# Shaping a nanobody against a STAS/SEC14 domain-containing protein

The surface this nanobody covers is made up of a helix near the end of the target chain, neighbouring strands and several loops. The target is a STAS/SEC14 domain-containing protein from Gammaproteobacteria, and the sequence may represent just one of its domains. Every structure and outcome here is computed, and none is measured.

Target sequence: MQKRQTKAYQIQQIDQVLWVQVFGVSTLLGTEEYVRDFRTLVAPATAKPWAVVLDIRQWQPSPAQALELLKQNSVWAIANNLHHVELLLPTDELLTWQYLKATEVQKPAYLTRHIAEDEASARQFLQAAGYLKGAD

Starting nanobody, 114 residues: DVQLQESGGGLVQAGGSLRLSCAASGSISSFDIMGWWRQAPGKEREFVARINTSGYSYLADSVKGRFTISIDSAENTLALQMNRLKPEDTAVYYCFAFNSNVYWGQGTQVTVSS

Residues are numbered sequentially along each chain, without an antibody numbering scheme. Each step makes one replacement in the running best, which at first is the starting nanobody.

## Step 1: S100K

Problem: What does S100K, a longer and positively charged side chain in CDR3, do to the design?

Solution: It gives a predicted gain and becomes the running best. Ser100 has no lasting contact with the target, and Lys100 only grazes the target's Gln124. So faint a contact does not explain the improvement.

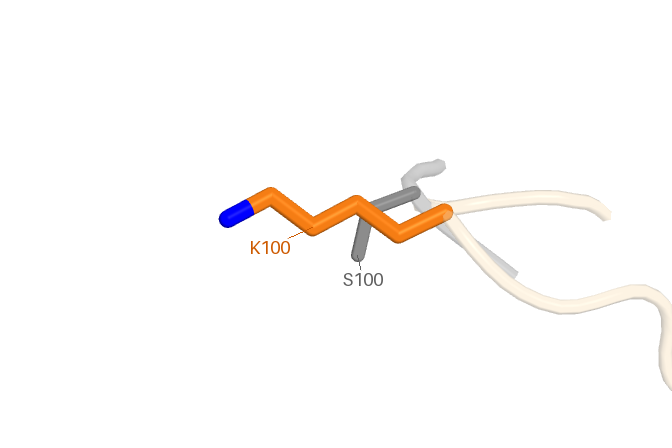
S100K in close-up, with the old side chain gray and the new one orange; target residues are blue in these views, but none is near enough to appear here. Each close-up shows one of several predicted models, with close polar atoms joined by dashes; the text follows the consensus of the predictions, so the two can differ.

## Step 2: R50Y

Problem: How does R50Y, an aromatic ring for an arginine in CDR2, fare?

Solution: The predicted loss is large, and Arg50 stays. The arginine hydrogen-bonds to the target's Ala129 backbone and to Tyr131, while resting against both residues. With tyrosine, the binder cannot be placed reliably. The rigid ring probably cannot reproduce arginine's reach and spread of hydrogen-bond donors.

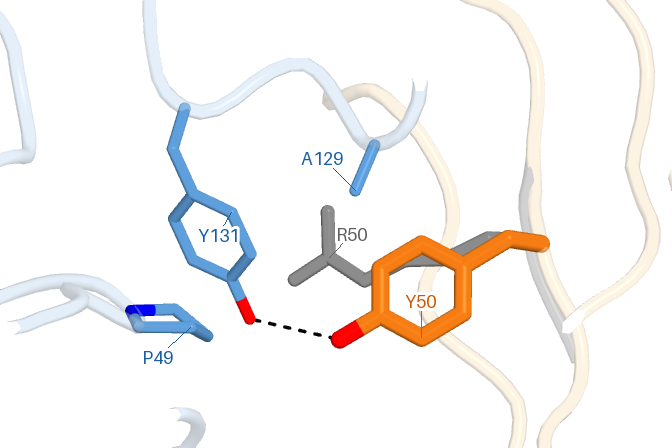
R50Y beside the target's Pro49, Ala129 and Tyr131.

## Step 3: R50L

Problem: What about R50L, an aliphatic side chain at the same position?

Solution: This variant is far inferior by the score and is dropped. Its placement is also uncertain, so no new contacts can be described. Leucine's side chain cannot form Arg50's hydrogen bonds to the target's Ala129 and Tyr131, which suggests that hydrophobic contact alone is insufficient here.

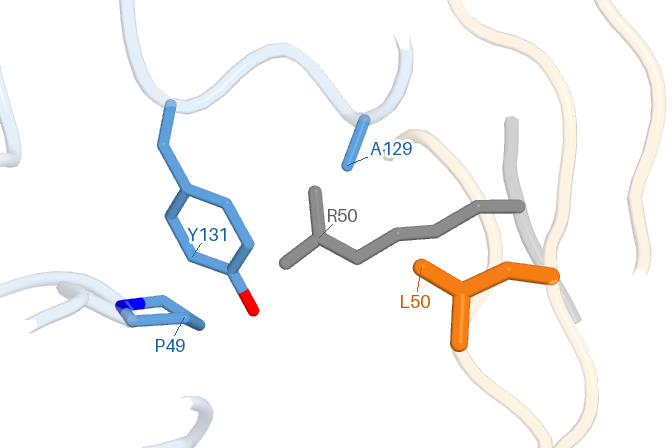
R50L with target residues Pro49, Ala129 and Tyr131.

## Step 4: N101T

Problem: Does N101T, one small polar residue for another in CDR3, matter?

Solution: The prediction is essentially unchanged, so Asn101 remains. Asparagine brushes the target's Gln124, whereas threonine hydrogen-bonds to it. A new hydrogen bond need not pay, perhaps because both partners must give up bonds to water to make it.

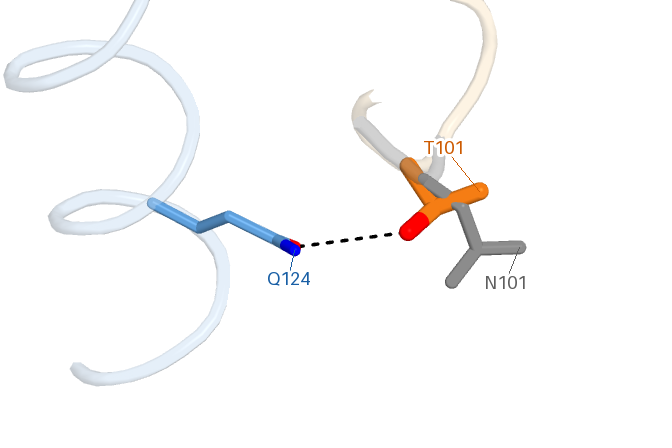
N101T next to the target's Gln124.

## Step 5: V102N

Problem: What follows from V102N, which makes the next CDR3 position polar?

Solution: A predicted loss follows, and Val102 is kept. Valine sits against Gln124 and Ala128 on the target's helix, while asparagine makes only glancing contact with those residues and Phe125. A branched hydrocarbon seems to fit this largely nonpolar spot better than an amide does.

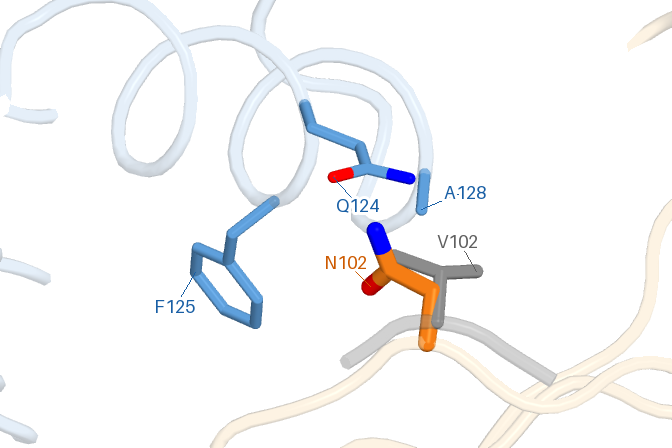
V102N facing Gln124, Phe125 and Ala128 of the target.

## Step 6: D32I

Problem: How does D32I, a hydrophobic residue for an acid in CDR1, compare?

Solution: It is superior by the score and joins Lys100 in the running best. Asp32 hydrogen-bonds to the target's His114. Ile32 gives up that bond but lies against Thr112 and His114 on the strand and Phe125 on the helix. Covering this broader patch appears to be worth more than the polar link.

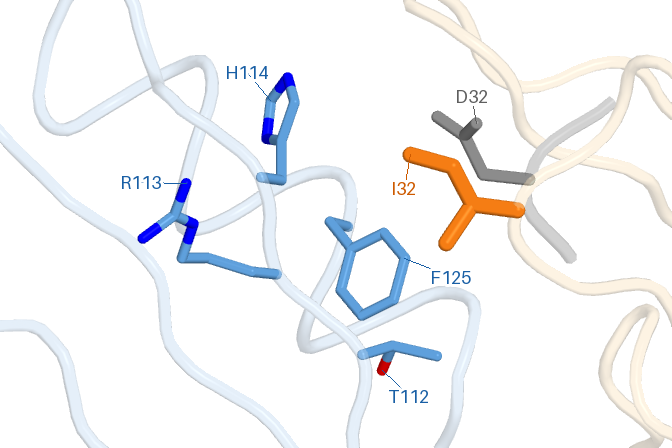
D32I among the target's Thr112, Arg113, His114 and Phe125.

## Step 7: S54E

Problem: What is the effect of S54E, which adds a negative charge to CDR2?

Solution: The score holds about level, and Ser54 stays. Serine and glutamate both touch Ala109 in a target loop, and the added carboxylate finds no partner.

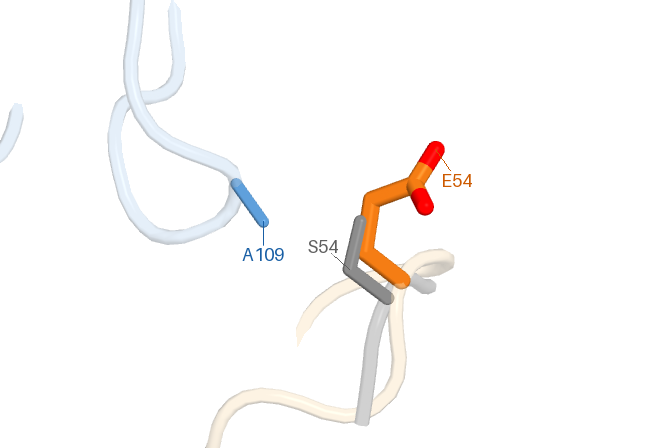
S54E near the target's Ala109.

## Step 8: I33F

Problem: How does the design respond to I33F, a larger hydrophobic residue in CDR1?

Solution: The result is inferior by the score, so Ile33 is retained. Isoleucine leans on the target's Phe125, but phenylalanine meets Ala129 instead. Both side chains are nonpolar, so shape is the likely difference: the flat ring may not fit where the branched chain does.

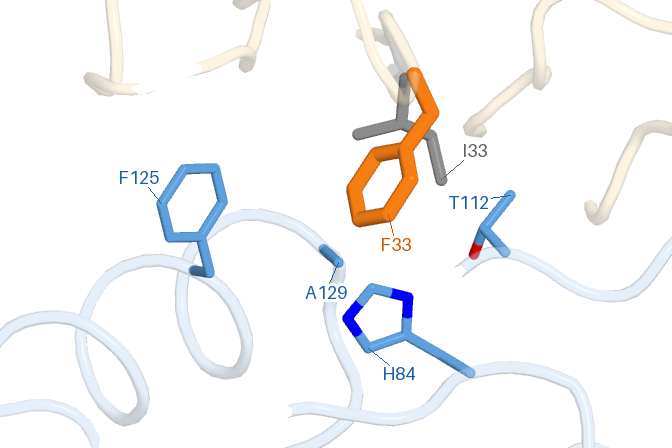
I33F with the target's His84, Thr112, Phe125 and Ala129.

## Step 9: S54Q

Problem: What does S54Q, a neutral amide in CDR2, bring?

Solution: It brings no clear predicted change and is not carried forward. Like serine and glutamate, glutamine touches the target's Ala109, and its extra length reaches nothing new.

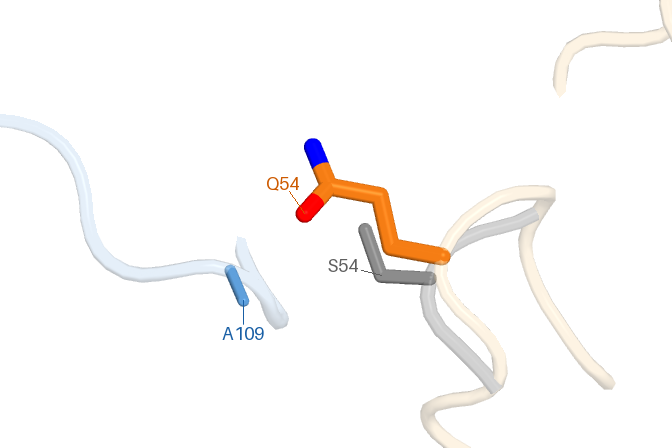
S54Q alongside Ala109 of the target.

## Step 10: R50Q

Problem: What happens with R50Q, a shorter, uncharged hydrogen-bond donor in CDR2?

Solution: A large predicted loss results, leaving Arg50 in place. Glutamine preserves the hydrogen bond to the target's Ala129 backbone, but loses the close fit against Ala129 and all contact with Tyr131. Together with the tyrosine and leucine variants, this suggests that the site needs arginine's combination of length and polar tip.

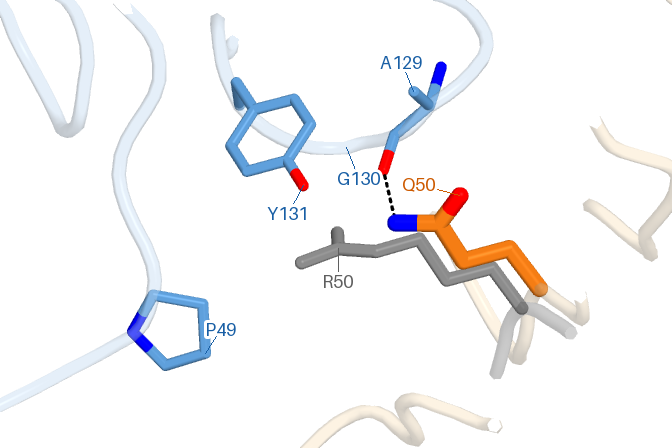
R50Q with target residues Pro49, Ala129, Gly130 and Tyr131.

## Step 11: Y58R

Problem: Where does Y58R, an arginine for an aromatic residue in CDR2, leave the design?

Solution: It comes out far inferior by the score, and Tyr58 stays. Both side chains touch the target's Pro49, so the contacts alone do not account for the drop. Aromatic rings often stack well on proline, and a positive charge near the target's Lys48 may be unwelcome, but both explanations are inferences.

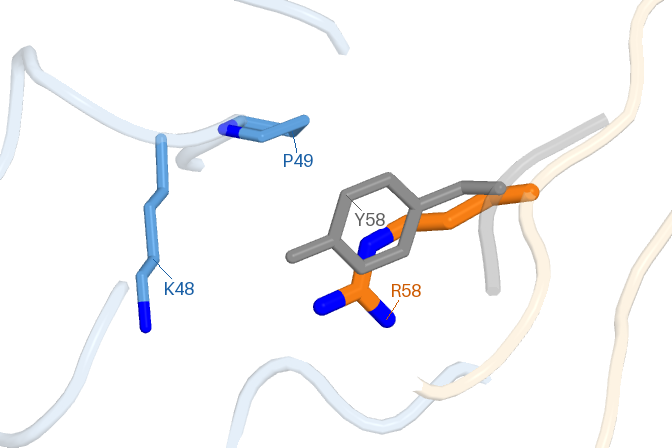
Y58R beside the target's Lys48 and Pro49.

## Step 12: F96W

Problem: What comes of F96W, a bigger ring at the base of CDR3?

Solution: The outcome is a predicted loss, and Phe96 is kept. Either ring rests on the target's Ala128 and Ala129. The unchanged partners leave the cause open, though tryptophan may crowd a space that phenylalanine already fills.

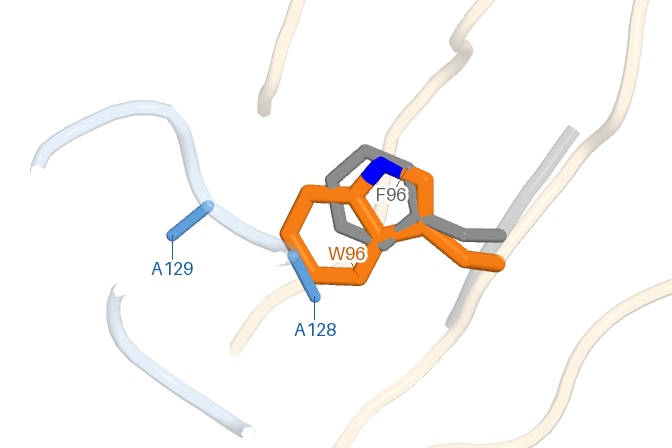
F96W against the target's Ala128 and Ala129.

## Step 13: I32G

Problem: What does I32G, which removes a CDR1 side chain, do?

Solution: Glycine is inferior by the score, so Ile32 remains. The contacts with the target's Thr112, His114 and Phe125 disappear, and nothing steady replaces them. This supports the idea that isoleucine contributes through the surface it covers.

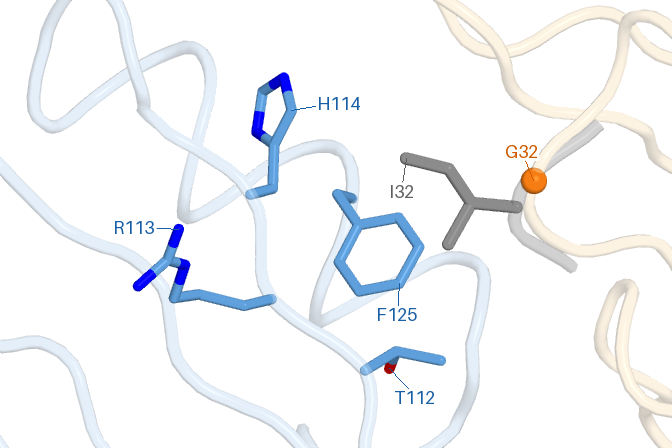
I32G with Thr112, Arg113, His114 and Phe125 of the target.

## Step 14: F98G

Problem: What does F98G, which removes a CDR3 side chain, do?

Solution: It yields a predicted gain, and Gly98 enters the running best with Ile32 and Lys100. Phe98 lies against the target's His114 and Phe125, whereas glycine only skims Phe125. The neighbours gain, however: the binder's Ile33 now meets the target's Thr112 and Ala129, and the backbone of its Asn99 hydrogen-bonds to His114. Losing the ring, along with glycine's flexibility, probably lets the loops settle closer.

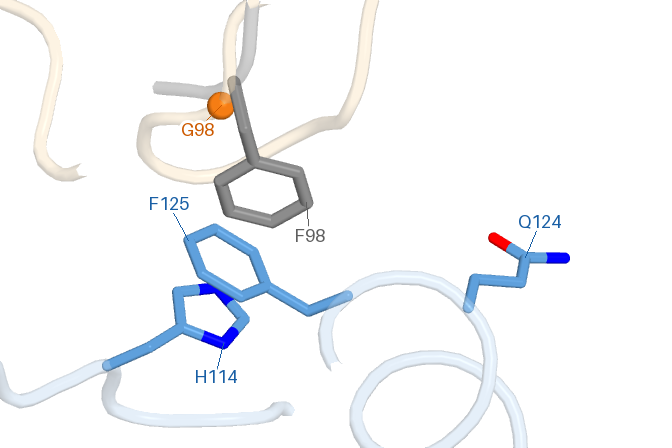
F98G near the target's His114, Gln124 and Phe125.

## Step 15: N99E

Problem: Does N99E, an acid for an amide in CDR3, shift the prediction?

Solution: The two designs are about equal by the score, and Asn99 stays. The hydrogen bond to the target's His114 persists, as makes sense for a bond made through the binder's backbone. Ile32 also picks up contact with the target's Arg113, to no evident benefit.

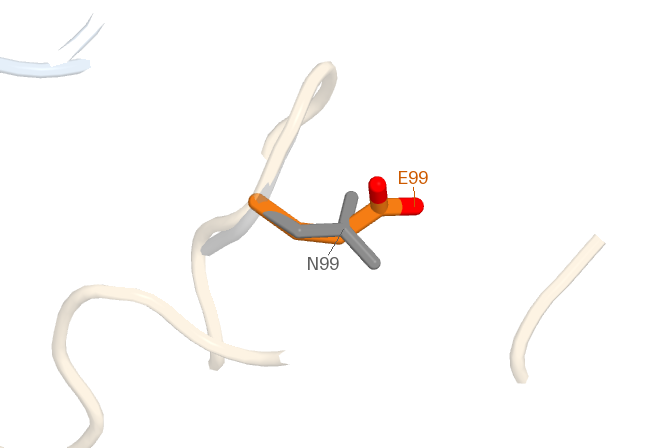
N99E in close-up, with no target residue near enough to be drawn.

## Step 16: I32N

Problem: How does I32N, a polar side chain of similar size in CDR1, perform?

Solution: It registers a predicted loss and is set aside. Asn32 keeps contact with the target's Phe125 but lets go of Thr112 and His114. The binder's Ile33 also loses Thr112, and a hydrogen bond from the Lys100 backbone to His114 disappears. With aspartate, glycine and asparagine all trailing isoleucine, nonpolar bulk appears to be what this position needs.

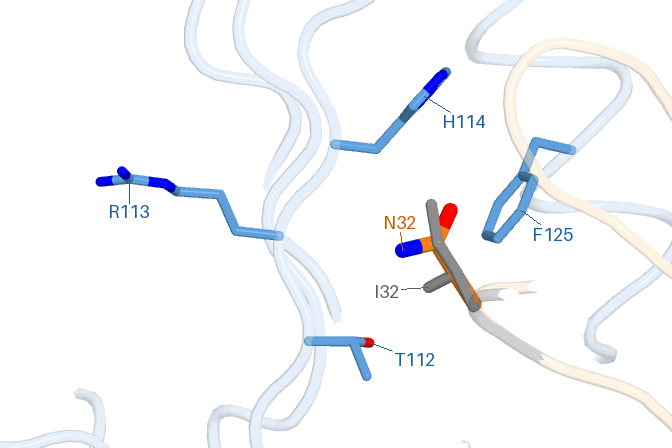
I32N among target residues Thr112, Arg113, His114 and Phe125.

## Step 17: S54R

Problem: What is the result of S54R, which adds a positive charge to CDR2?

Solution: The prediction hardly moves, and Ser54 is retained. Arginine touches the target's Ala109 just as serine does. Elsewhere, the binder's Ile33 loses contact with the target's Ala129, without a clear penalty.

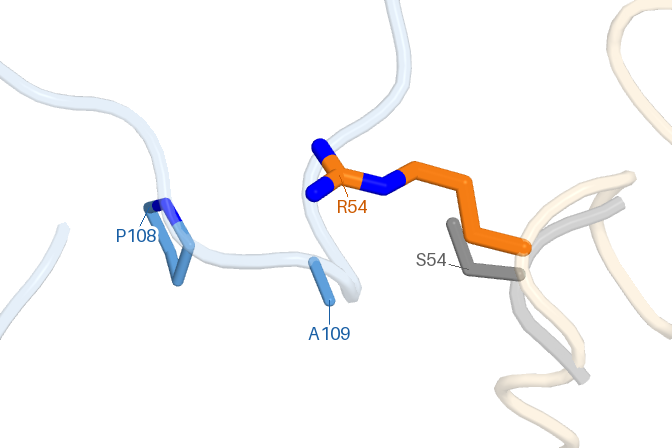
S54R by the target's Pro108 and Ala109.

## Step 18: S54Q

Problem: How does S54Q fare now that the running best carries Gly98?

Solution: It again ties by the score, and serine stays. The target's Ala109 is still the only partner. Acidic, basic and neutral replacements all behave alike here, suggesting that the end of this side chain points toward solvent.

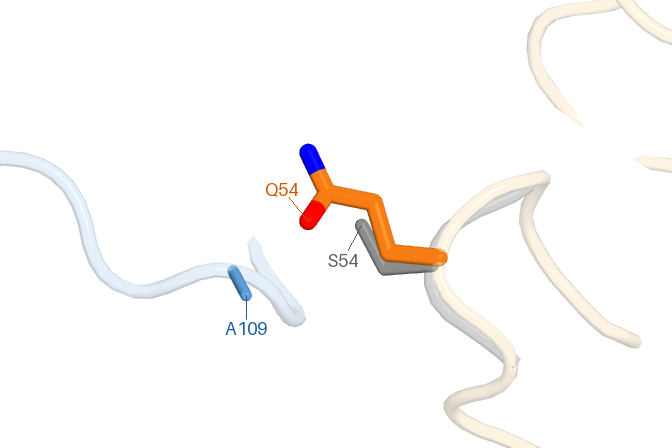
S54Q shown with the target's Ala109.

## What the target wants from a binder

The best design overall carries D32I/F98G/S100K. It is far superior to the start by the score, and its interface is predicted with confidence.

Final nanobody: DVQLQESGGGLVQAGGSLRLSCAASGSISSFIIMGWWRQAPGKEREFVARINTSGYSYLADSVKGRFTISIDSAENTLALQMNRLKPEDTAVYYCFAGNKNVYWGQGTQVTVSS

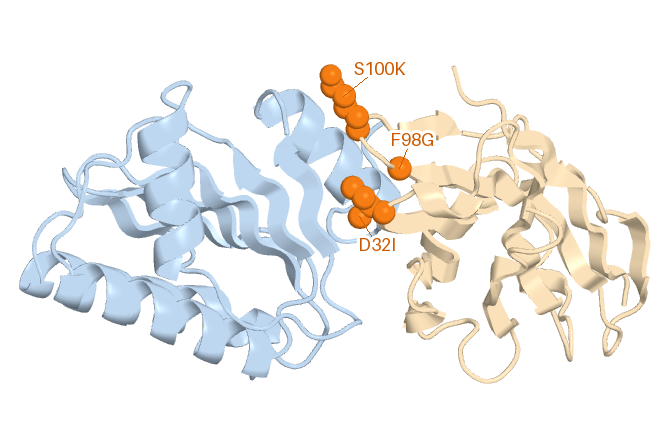
The whole final complex, with the target pale blue, the binder pale orange and the side chains that differ from the start as orange spheres.

The predictions favor nonpolar side chains of the right shape along the target's helix and adjoining strand. The binder's Ile32 and Ile33 cover the patch around Thr112 and Phe125, while Phe96 and Val102 lie against the helix at Ala128. In CDR2, they strongly favor Arg50, bonded to the target's Ala129 and Tyr131, and Tyr58, set against Pro49.

In CDR3, they favor glycine over phenylalanine at 98. In the final model, the backbones of Asn99 and Lys100 hydrogen-bond to the target's His114, and Lys100 forms a salt bridge with Glu117, a contact not seen when the lysine was introduced.

Other modelled contacts go untested. In the framework, Trp37, Phe47 and Trp104 cover the target's Ala128 to Gly130, and Asp61 pairs with Lys48. In CDR2, Asn52 bonds to the target's Ala109 backbone, and Tyr56 meets His83 and Tyr110.

Binder positions 54, 99 and 101 tolerate the replacements tried but gain nothing from them. The predictions argue against polar residues at 32 and 102, glycine at 32, added bulk at 33 and 96, and above all giving up Arg50 or putting arginine at 58.